Client: One aspartate on a helix of my target, the flagellar export protein FliJ from Streptosporangiales, meets two arginines of my antibody Fv.

The target sequence is MNATLTVVRQLGQLSRELDKAVEELGKAELEAVDAEADYKVAYSKAFREAEGPVEDRKQIATAQTDDLFRVWGKAVAVVRLQREHIKALHARIDVGRTIQSTARAEMALAGSGVTP

The starting Fv is VH: EVQLVESGPALVKPTQTLTLTCSFSGFSLTTSNIAVSWIRQPPGKALEWLALIRYYFGKDYITYSSSLKTRLTISKDTSKSQVVLTMTNMDPVDTATYYCARSIRIPGYPGFFIDLWGRGTLVTVSS VL: QPVLTQPPSASGTPGQRVTISCSGSSSNIGIMSVSWYQQVPGTAPKLLIYGDDQRASGVPDRFSGSKSATSASLAISGLQSEDEADYYCAAQDRSGGITTVFGGGTKLTVL

Modelled complex:
């Protein structure tokens, strides 16, 4: 298989993966915004409805909203993961461009008749 | 006044693609707190949620029913205040009244609620 | 199969109080707010209750909602003949992404 053609196919594939990853990041960000809003309103409601000293009410609200807090934490973690995935895709594209540049330089040397 | 009106074919043959349009007025899909949803109801049966579309940061974001997501596509035409639902490979079990609806987030209350429903359009899937 | 469980029917006489239950799980009613919809036969549903217990605009005081753990309840006091309808509970569900789930509906008959 021609190495230059293989790299061109890989770069095209990575470009499509990058487009998809950016779209998935947007979805993840919206889900994190929703999860944060839902947690904060649920905590506020649980705190207002709890009775007793302020510190006891905080403990009650925390216990009642733990599942939503974890949903929010997981949503934020997904955002971080998607950002790292995009960074990795950019790095793989940079490697592919370097391989292509090196292959062109080697072809130019072979065409000139220079042998190491 | 806030309104939603469904339009599309009353009869679809098995395997064909259904396209439904929701024309809405009195609001815009320009914040993440307002969405358009699609819900269906087979004759004499329960409501089934299908999909939701809303705006966020320059793009439209869509959530589909997990069981139907491979068959559903939803899009928005902002210039016409329309949302379009496409459902592929129709089958007689998909015979239902299809509703478009407005879903909103109300400050102080978690989640989205359907605050306004269209009148619905009956779609029959039959040879 | 509806994700939320409601009794298929309920009945009462004018003036009575009727309750309709809605049973869910920790991924929906347990963490998300409940809404209730009324559907008069031959018409589209309309919002009755949102946020577990908040009446929508124009809904009479005799309609009330409540939630406890993974279950919710719609109560109708002072039952009237125009209350004869199908009633659906709904909540968002976070088990596999955020979606909306409905109950199977309850047909309320006013005797």
């Amino acid at each position: 298989m021609n190495a230059t053609l293989t790299v061109v196919r890989q770069l095209g594939q990575l470009s499509r993966e990058l487009d998809k990853a950016v779209e998935e990041l947007g979805k993840a960000e919206l889900e994190a915004v929703d999860a944060e809003a839902d947690y904060k309103v649920a905590y506020s409601k649980a705190f207002r409805e709890a009775e007793g000293p302020v510190e006891d009410r905080k403990q009650i609200a925390t216990a009642q909203t733990d599942d939503l807090f974890r949903v929010w934490g997981k949503a934020v973690a997904v955002v971080r993961l998607q950002r790292e995935h995009i960074k990795a895709l950019h790095a793989r594209i940079d490697v592919g461009r370097t391989i292509q540049s090196t292959a062109r330089a080697e072809m130019a040397l072979a065409g000139s008749g220079v042998t190491p | 006044e806030v309104q939603l009106v469904e339009s599309g074919p009353a009869l679809v043959k098995p395997t064909q693609t259904l396209t439904l349009t929701c024309s809405f007025s009195g609001f815009s899909l320009t914040t993440s707190n307002i969405a358009v949803s699609w819900i269906r109801q087979p004759p004499g049966k329960a409501l089934e949620w299908l999909a939701l579309i809303r705006y966020y940061f320059g793009k439209d974001y869509i959530t589909y029913s997990s069981s139907l997501k491979t068959r559903l596509t939803i899009s928005k035409d902002t210039s016409k205040s329309q949302v379009v639902l496409t459902m592929t490979n129709m089958d007689p079990v998909d015979t239902a009244t299809y509703y478009c609806a407005r879903s909103i987030r109300i400050p102080g209350y978690p989640g989205f609620f359907i605050d306004l429903w269209g009148r619905g359009t009956l779609v029959t899937v039959s040879s | 199969q509806p994700v939320l469980t409601q009794p298929p029917s309920a009945s009462g006489t004018p003036g009575q109080r009727v309750t309709i239950s809605c049973s869910g799980s920790s991924s929906n009613i347990g963490i998300m707010s409940v809404s209730w919809y009324q559907q008069v036969p031959g018409t589209a549903p309309k919002l009755l209750i949102y946020g577990d217990d908040q009446r929508a605009s124009g809904v009479p005081d005799r309609f009330s909602g409540s939630k406890s753990a993974t279950s919710a309840s719609l109560a109708i006091s002072g039952l009237q003949s125009e209350d004869e309808a199908d009633y659906y509970c709904a909540a968002q569900d976070r088990s596999g992404g955020i979606t909306t789930v409905f109950g199977g509906g309850t047909k309320l008959t006013v005797l």

With each chain numbered sequentially, what does the site look like?

Consultant: That is target Asp34, paired with VH Arg54 and VH Arg105. Nearby Asp38 pairs with VH Arg105 and VL Arg94, while Leu30 lies against VH Arg54, Tyr56 and Tyr61. All structures and binding effects here are computed predictions, not experimental measurements.

Client: What happens with VH proline 110 to leucine and VL arginine 94 to phenylalanine?

Consultant: Predicted binding is greatly reduced, and the mutant has no reliable pose. In the incumbent, the best design so far, the proline touches target Asp38 and Val41, and the arginine reaches Asp38 and Val71. Losing either loop stiffness or a salt bridge could be responsible.

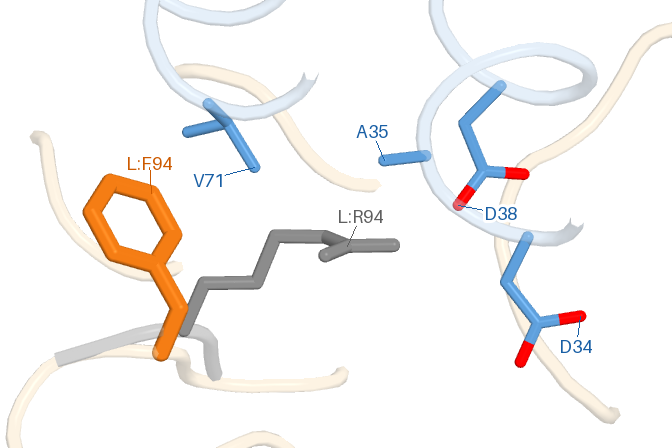
VL arginine 94 to phenylalanine near target Asp38 and Val71, with the old side chain gray, the new orange and the target blue. In every panel, a dashed line is a polar contact in that particular model; the text counts only contacts that most of the models share.

Client: And VH tyrosine 61 to leucine with VH glycine 111 to serine?

Consultant: That is predicted to be very harmful, leaving the placement uncertain. The tyrosine covers target Gly26, Lys27 and Leu30, and the glycine backbone hydrogen-bonds to Asp38. Leucine may cover too little, or serine may strain the loop.

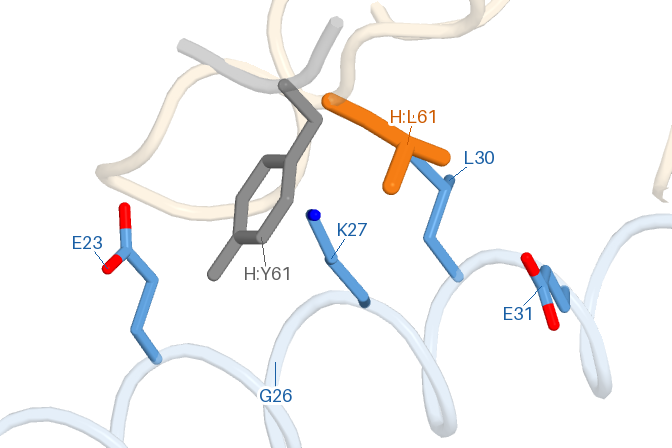
VH tyrosine 61 to leucine beside target Gly26, Lys27 and Leu30.

Client: VH arginine 105 to leucine, plus VL arginine 94 to isoleucine?

Consultant: Predicted binding is sharply reduced, with no dependable pose. Both salt-bridge partners of target Asp38 disappear, along with one for Asp34, and hydrocarbon side chains probably compensate poorly.

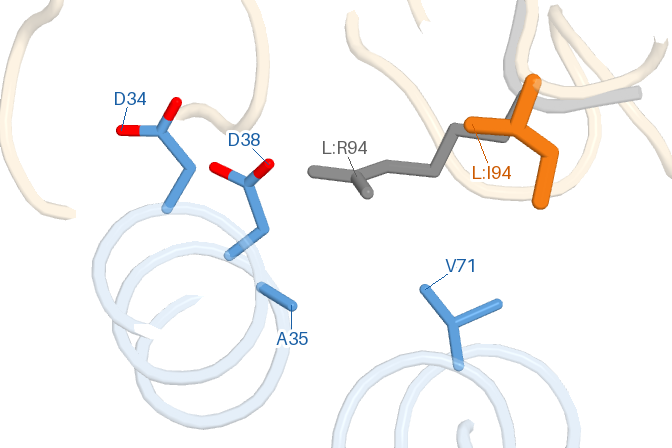
VL arginine 94 to isoleucine near target Asp38 and Val71.

Client: What about VH arginine 54 to alanine and VH tyrosine 56 to phenylalanine?

Consultant: The pair is predicted to be very harmful, and no convincing complex emerges. Both original residues touch target Leu30. Phenylalanine keeps the ring, so I suspect alanine, which cannot pair with Asp34, though neither mutation is isolated.

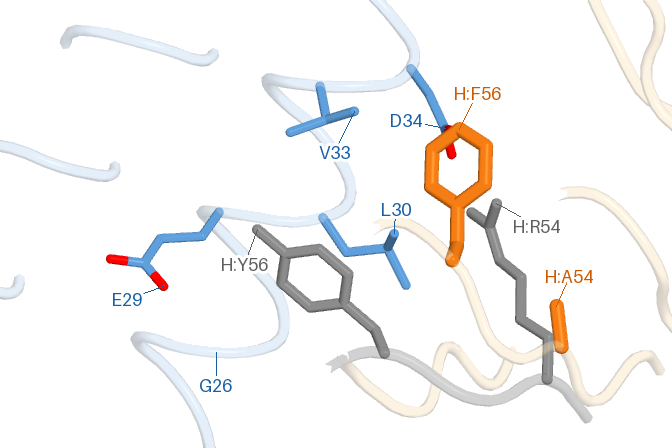
VH arginine 54 to alanine and tyrosine 56 to phenylalanine around target Leu30 and Asp34.

Client: VL methionine 32 to lysine with VL isoleucine 98 to phenylalanine?

Consultant: Predicted binding is greatly improved, and this mutant becomes the incumbent. The methionine only grazes target Asp38 and Leu68, and the isoleucine has no steady contact. Their replacements both engage target Glu31, lysine through a salt bridge and phenylalanine through packing, which plausibly explains the gain.

The pose also shifts. VH Arg105 adds a hydrogen bond to the Asp34 backbone, VH Gly108 replaces Gly111 in bonding to Asp38, and VH Pro110 reaches Leu68. VL Arg94 loses its salt bridge.

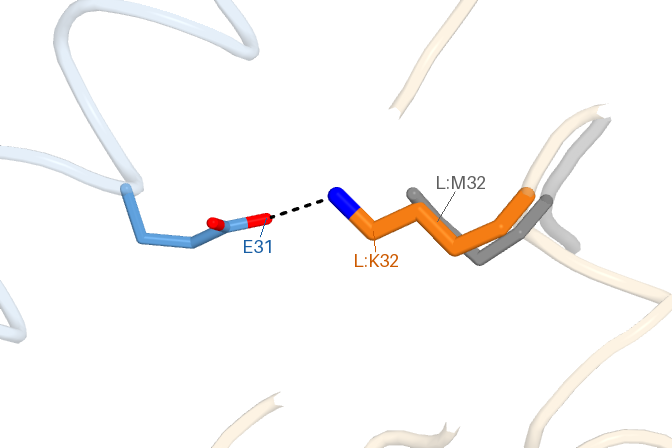
VL methionine 32 to lysine beside target Glu31, with the old binder laid onto the new pose.

Client: From there, VH proline 107 to glutamate and VL arginine 94 to phenylalanine?

Consultant: Predicted binding is reduced. Glutamate keeps the proline's contact with target Val41 and adds Ala37, while neither VL residue touches the target steadily. Negative charge near Asp38 may be unwelcome.

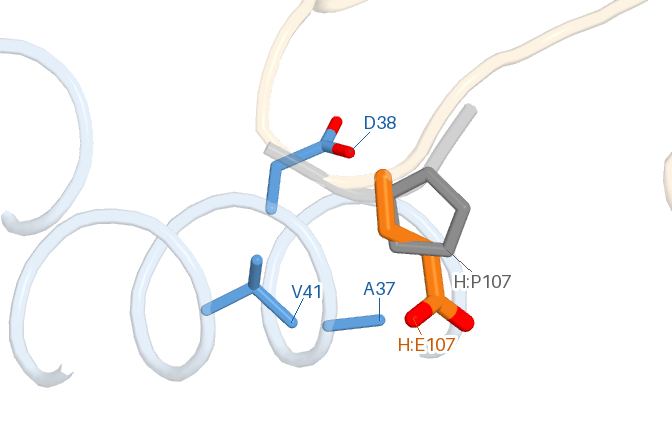
VH proline 107 to glutamate near target Ala37, Asp38 and Val41.

Client: VH proline 110 to leucine, paired with VL glycine 97 to proline?

Consultant: This is predicted to be very harmful, with no trustworthy pose. Pro110 rests against target Asp38 and Leu68, whereas Gly97 has no steady contact. Removing or adding a proline could distort either loop.

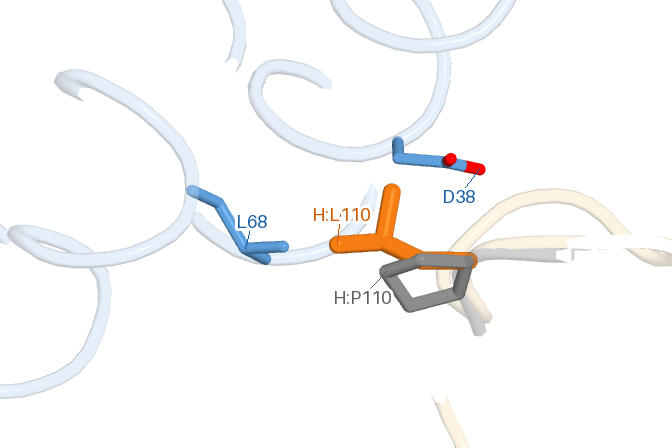
VH proline 110 to leucine near target Asp38 and Leu68.

Client: How about VH tyrosine 61 to glutamine and VH arginine 105 to histidine?

Consultant: Predicted binding is heavily reduced, and the pose is unresolved. Glutamine removes the ring over target Gly26, Lys27 and Leu30. Histidine, shorter and mostly neutral, seems ill-suited to bridging Asp34 and Asp38.

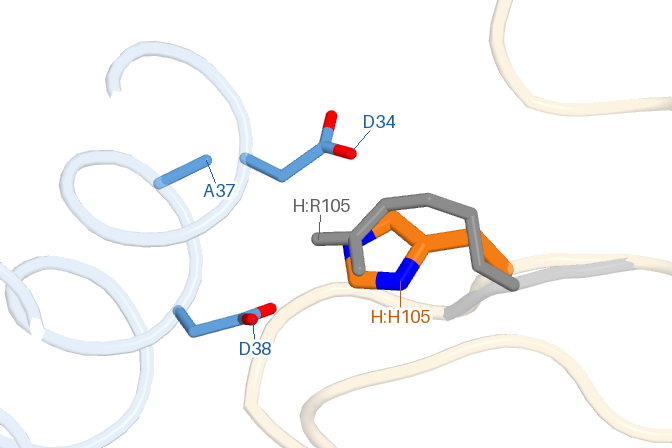
VH arginine 105 to histidine by target Asp34 and Asp38.

Client: VH arginine 105 to tyrosine with VH proline 110 to tyrosine?

Consultant: Together they are predicted to be very harmful, leaving no credible placement. The charge facing both target aspartates goes, and a bulky ring may fit badly where proline meets Leu68.

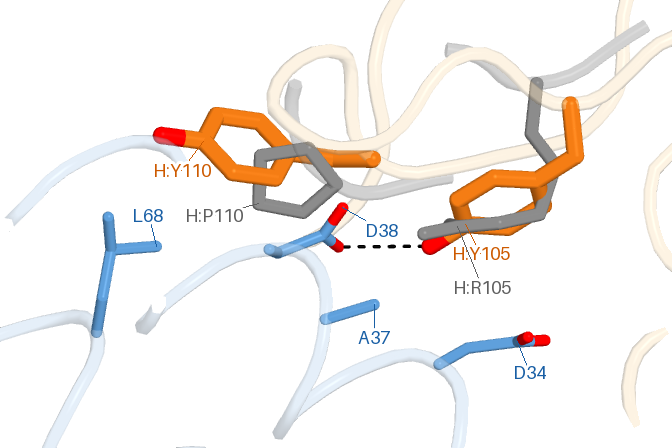
VH arginine 105 and proline 110, each changed to tyrosine, near target Asp34, Asp38 and Leu68.

Client: VH proline 107 to isoleucine and VL phenylalanine 98 to leucine?

Consultant: Predicted binding is greatly reduced. Isoleucine retains target Val41 and gains Ala37, but leucine only brushes Glu31, where the ring sits firmly. That weaker packing may matter, as may losing proline's rigidity.

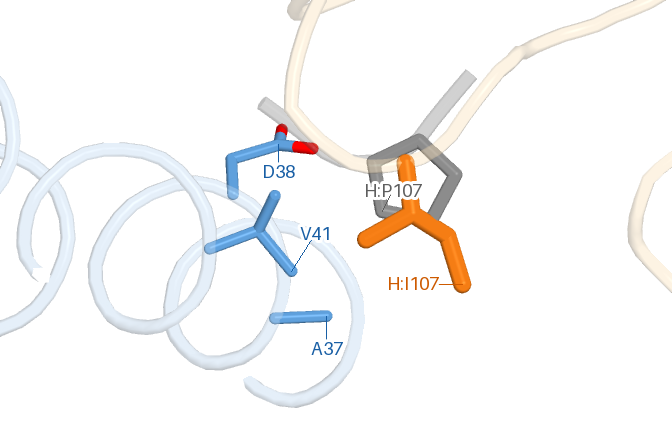
VH proline 107 to isoleucine beside target Ala37 and Val41.

Client: What of VH tyrosine 56 to tryptophan with VH arginine 105 to histidine?

Consultant: The mutant is predicted to be very harmful to binding and has no settled pose. Histidine again removes the arginine serving both target aspartates, so I cannot tell whether tryptophan also crowds Leu30.

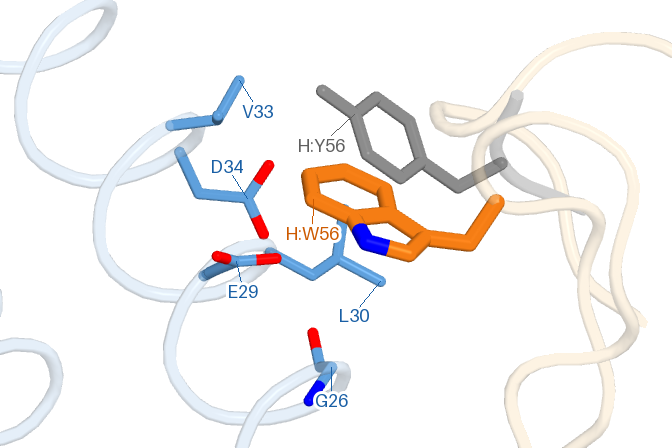
VH tyrosine 56 to tryptophan near target Leu30 and Val33.

Client: VH arginine 54 to tyrosine, alongside VL phenylalanine 98 to leucine?

Consultant: Predicted binding is much reduced, without a reliable complex. Tyrosine cannot supply the salt bridge to target Asp34, and leucine offers Glu31 less surface. Both may contribute.

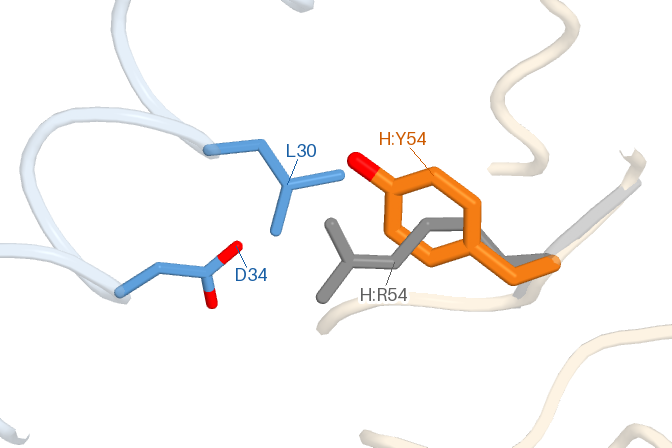
VH arginine 54 to tyrosine near target Leu30 and Asp34.

Client: VH proline 110 to aspartate and VL phenylalanine 98 to methionine?

Consultant: These mutations are predicted to be very harmful, and the placement becomes doubtful. Aspartate could repel target Asp38 or loosen the loop, while flexible methionine removes the flat ring against Glu31.

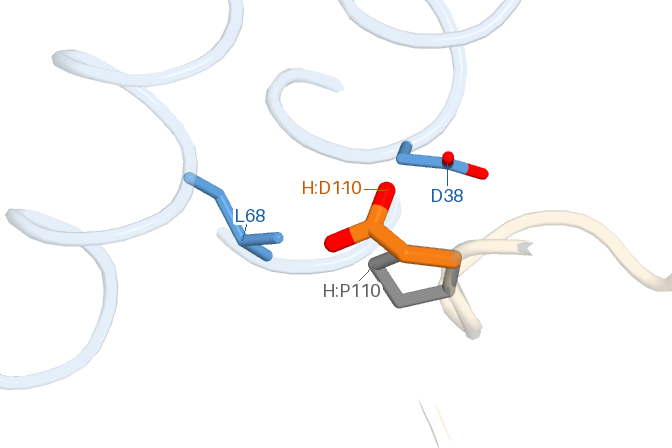
VH proline 110 to aspartate near target Asp38 and Leu68.

Client: VH tyrosine 56 to histidine with VL isoleucine 31 to leucine?

Consultant: Predicted binding is reduced. Histidine still touches target Leu30, though with a smaller, more polar ring. Leucine scarcely reaches Val71, which isoleucine contacts, so side-chain shape may matter there.

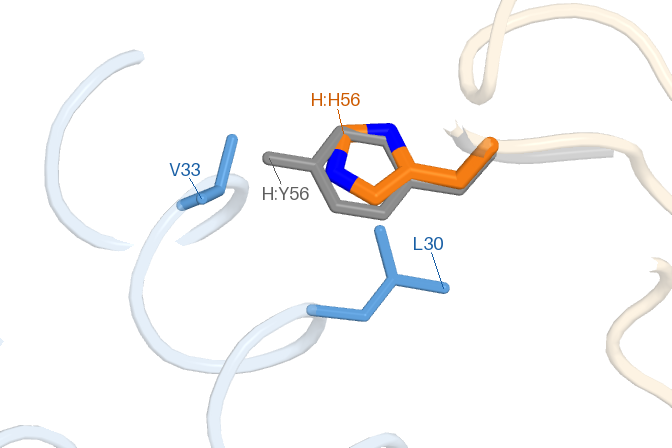
VH tyrosine 56 to histidine beside target Leu30 and Val33.

Client: VH arginine 105 to tyrosine and VH glycine 108 to alanine?

Consultant: The combination is predicted to be harmful. Tyrosine keeps the hydrogen bond to the target Asp34 backbone and makes one to Asp38, but both salt bridges vanish. Alanine preserves the backbone bond to Asp38 and adds contacts with Val41 and Ala42. These gains apparently cannot offset the lost charge.

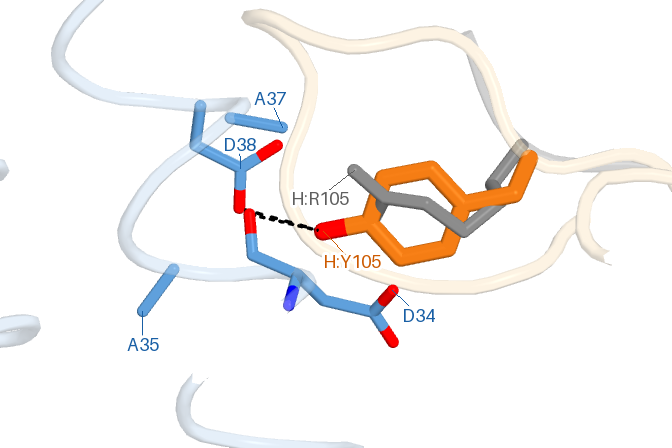
VH arginine 105 to tyrosine facing target Asp34 and Asp38.

Client: VH serine 103 to leucine with VL arginine 94 to phenylalanine?

Consultant: Predicted binding is improved, making this the incumbent. Unlike the idle arginine, phenylalanine nestles against target Lys74, Ala75 and Val78, a surface with plenty of hydrocarbon. VL Phe98 also gains Lys27 and Leu30. Neither residue at VH 103 has steady target contact, yet leucine may act indirectly, since the same phenylalanine finds no partner in the mutant with VH Glu107. The credit cannot be divided.

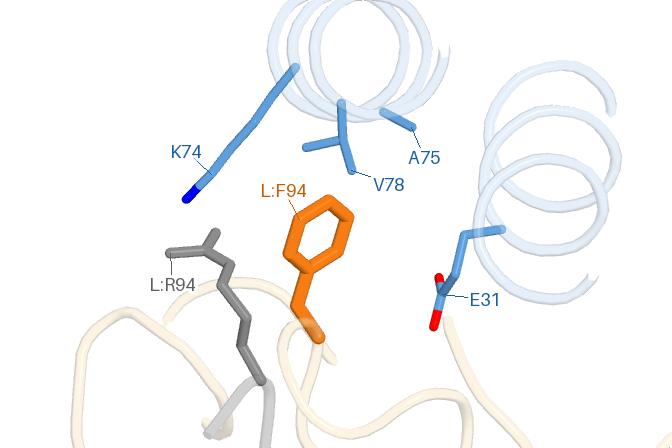
VL arginine 94 to phenylalanine beside target Lys74, Ala75 and Val78.

Client: Which design is best overall?

Consultant: This last one, carrying VH Leu103 and VL Lys32, Phe94 and Phe98. Its predicted binding is greatly improved over the start, and its modelled interface is confident.

Its sequence is VH: EVQLVESGPALVKPTQTLTLTCSFSGFSLTTSNIAVSWIRQPPGKALEWLALIRYYFGKDYITYSSSLKTRLTISKDTSKSQVVLTMTNMDPVDTATYYCARLIRIPGYPGFFIDLWGRGTLVTVSS VL: QPVLTQPPSASGTPGQRVTISCSGSSSNIGIKSVSWYQQVPGTAPKLLIYGDDQRASGVPDRFSGSKSATSASLAISGLQSEDEADYYCAAQDFSGGFTTVFGGGTKLTVL

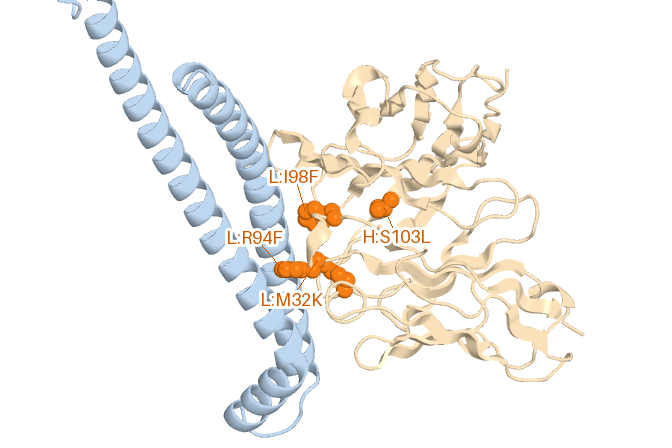
The final complex, with the target pale blue, the binder pale orange and side chains differing from the start as orange spheres.

Client: So what does this target want?

Consultant: The predictions favor positive charge facing its acidic residues: VH Arg54 at Asp34, VH Arg105 across Asp34 and Asp38, and VL Lys32 at Glu31. Around these, they favor aromatic packing, with VH Tyr56 and Tyr61 at Leu30, VL Phe98 over Lys27, Leu30 and Glu31, and VL Phe94, accompanied by VH Leu103, at Ala75 and Val78. VH Pro107, VH Pro110 and VL Ile31 supply compact nonpolar contacts to Val41, Leu68 and Val71, respectively.

They disfavor neutralizing those VH arginines, replacing those prolines, adding acids near Asp38 and giving up the ring at VL 98. Because the mutations come in pairs, each individual preference remains an inference.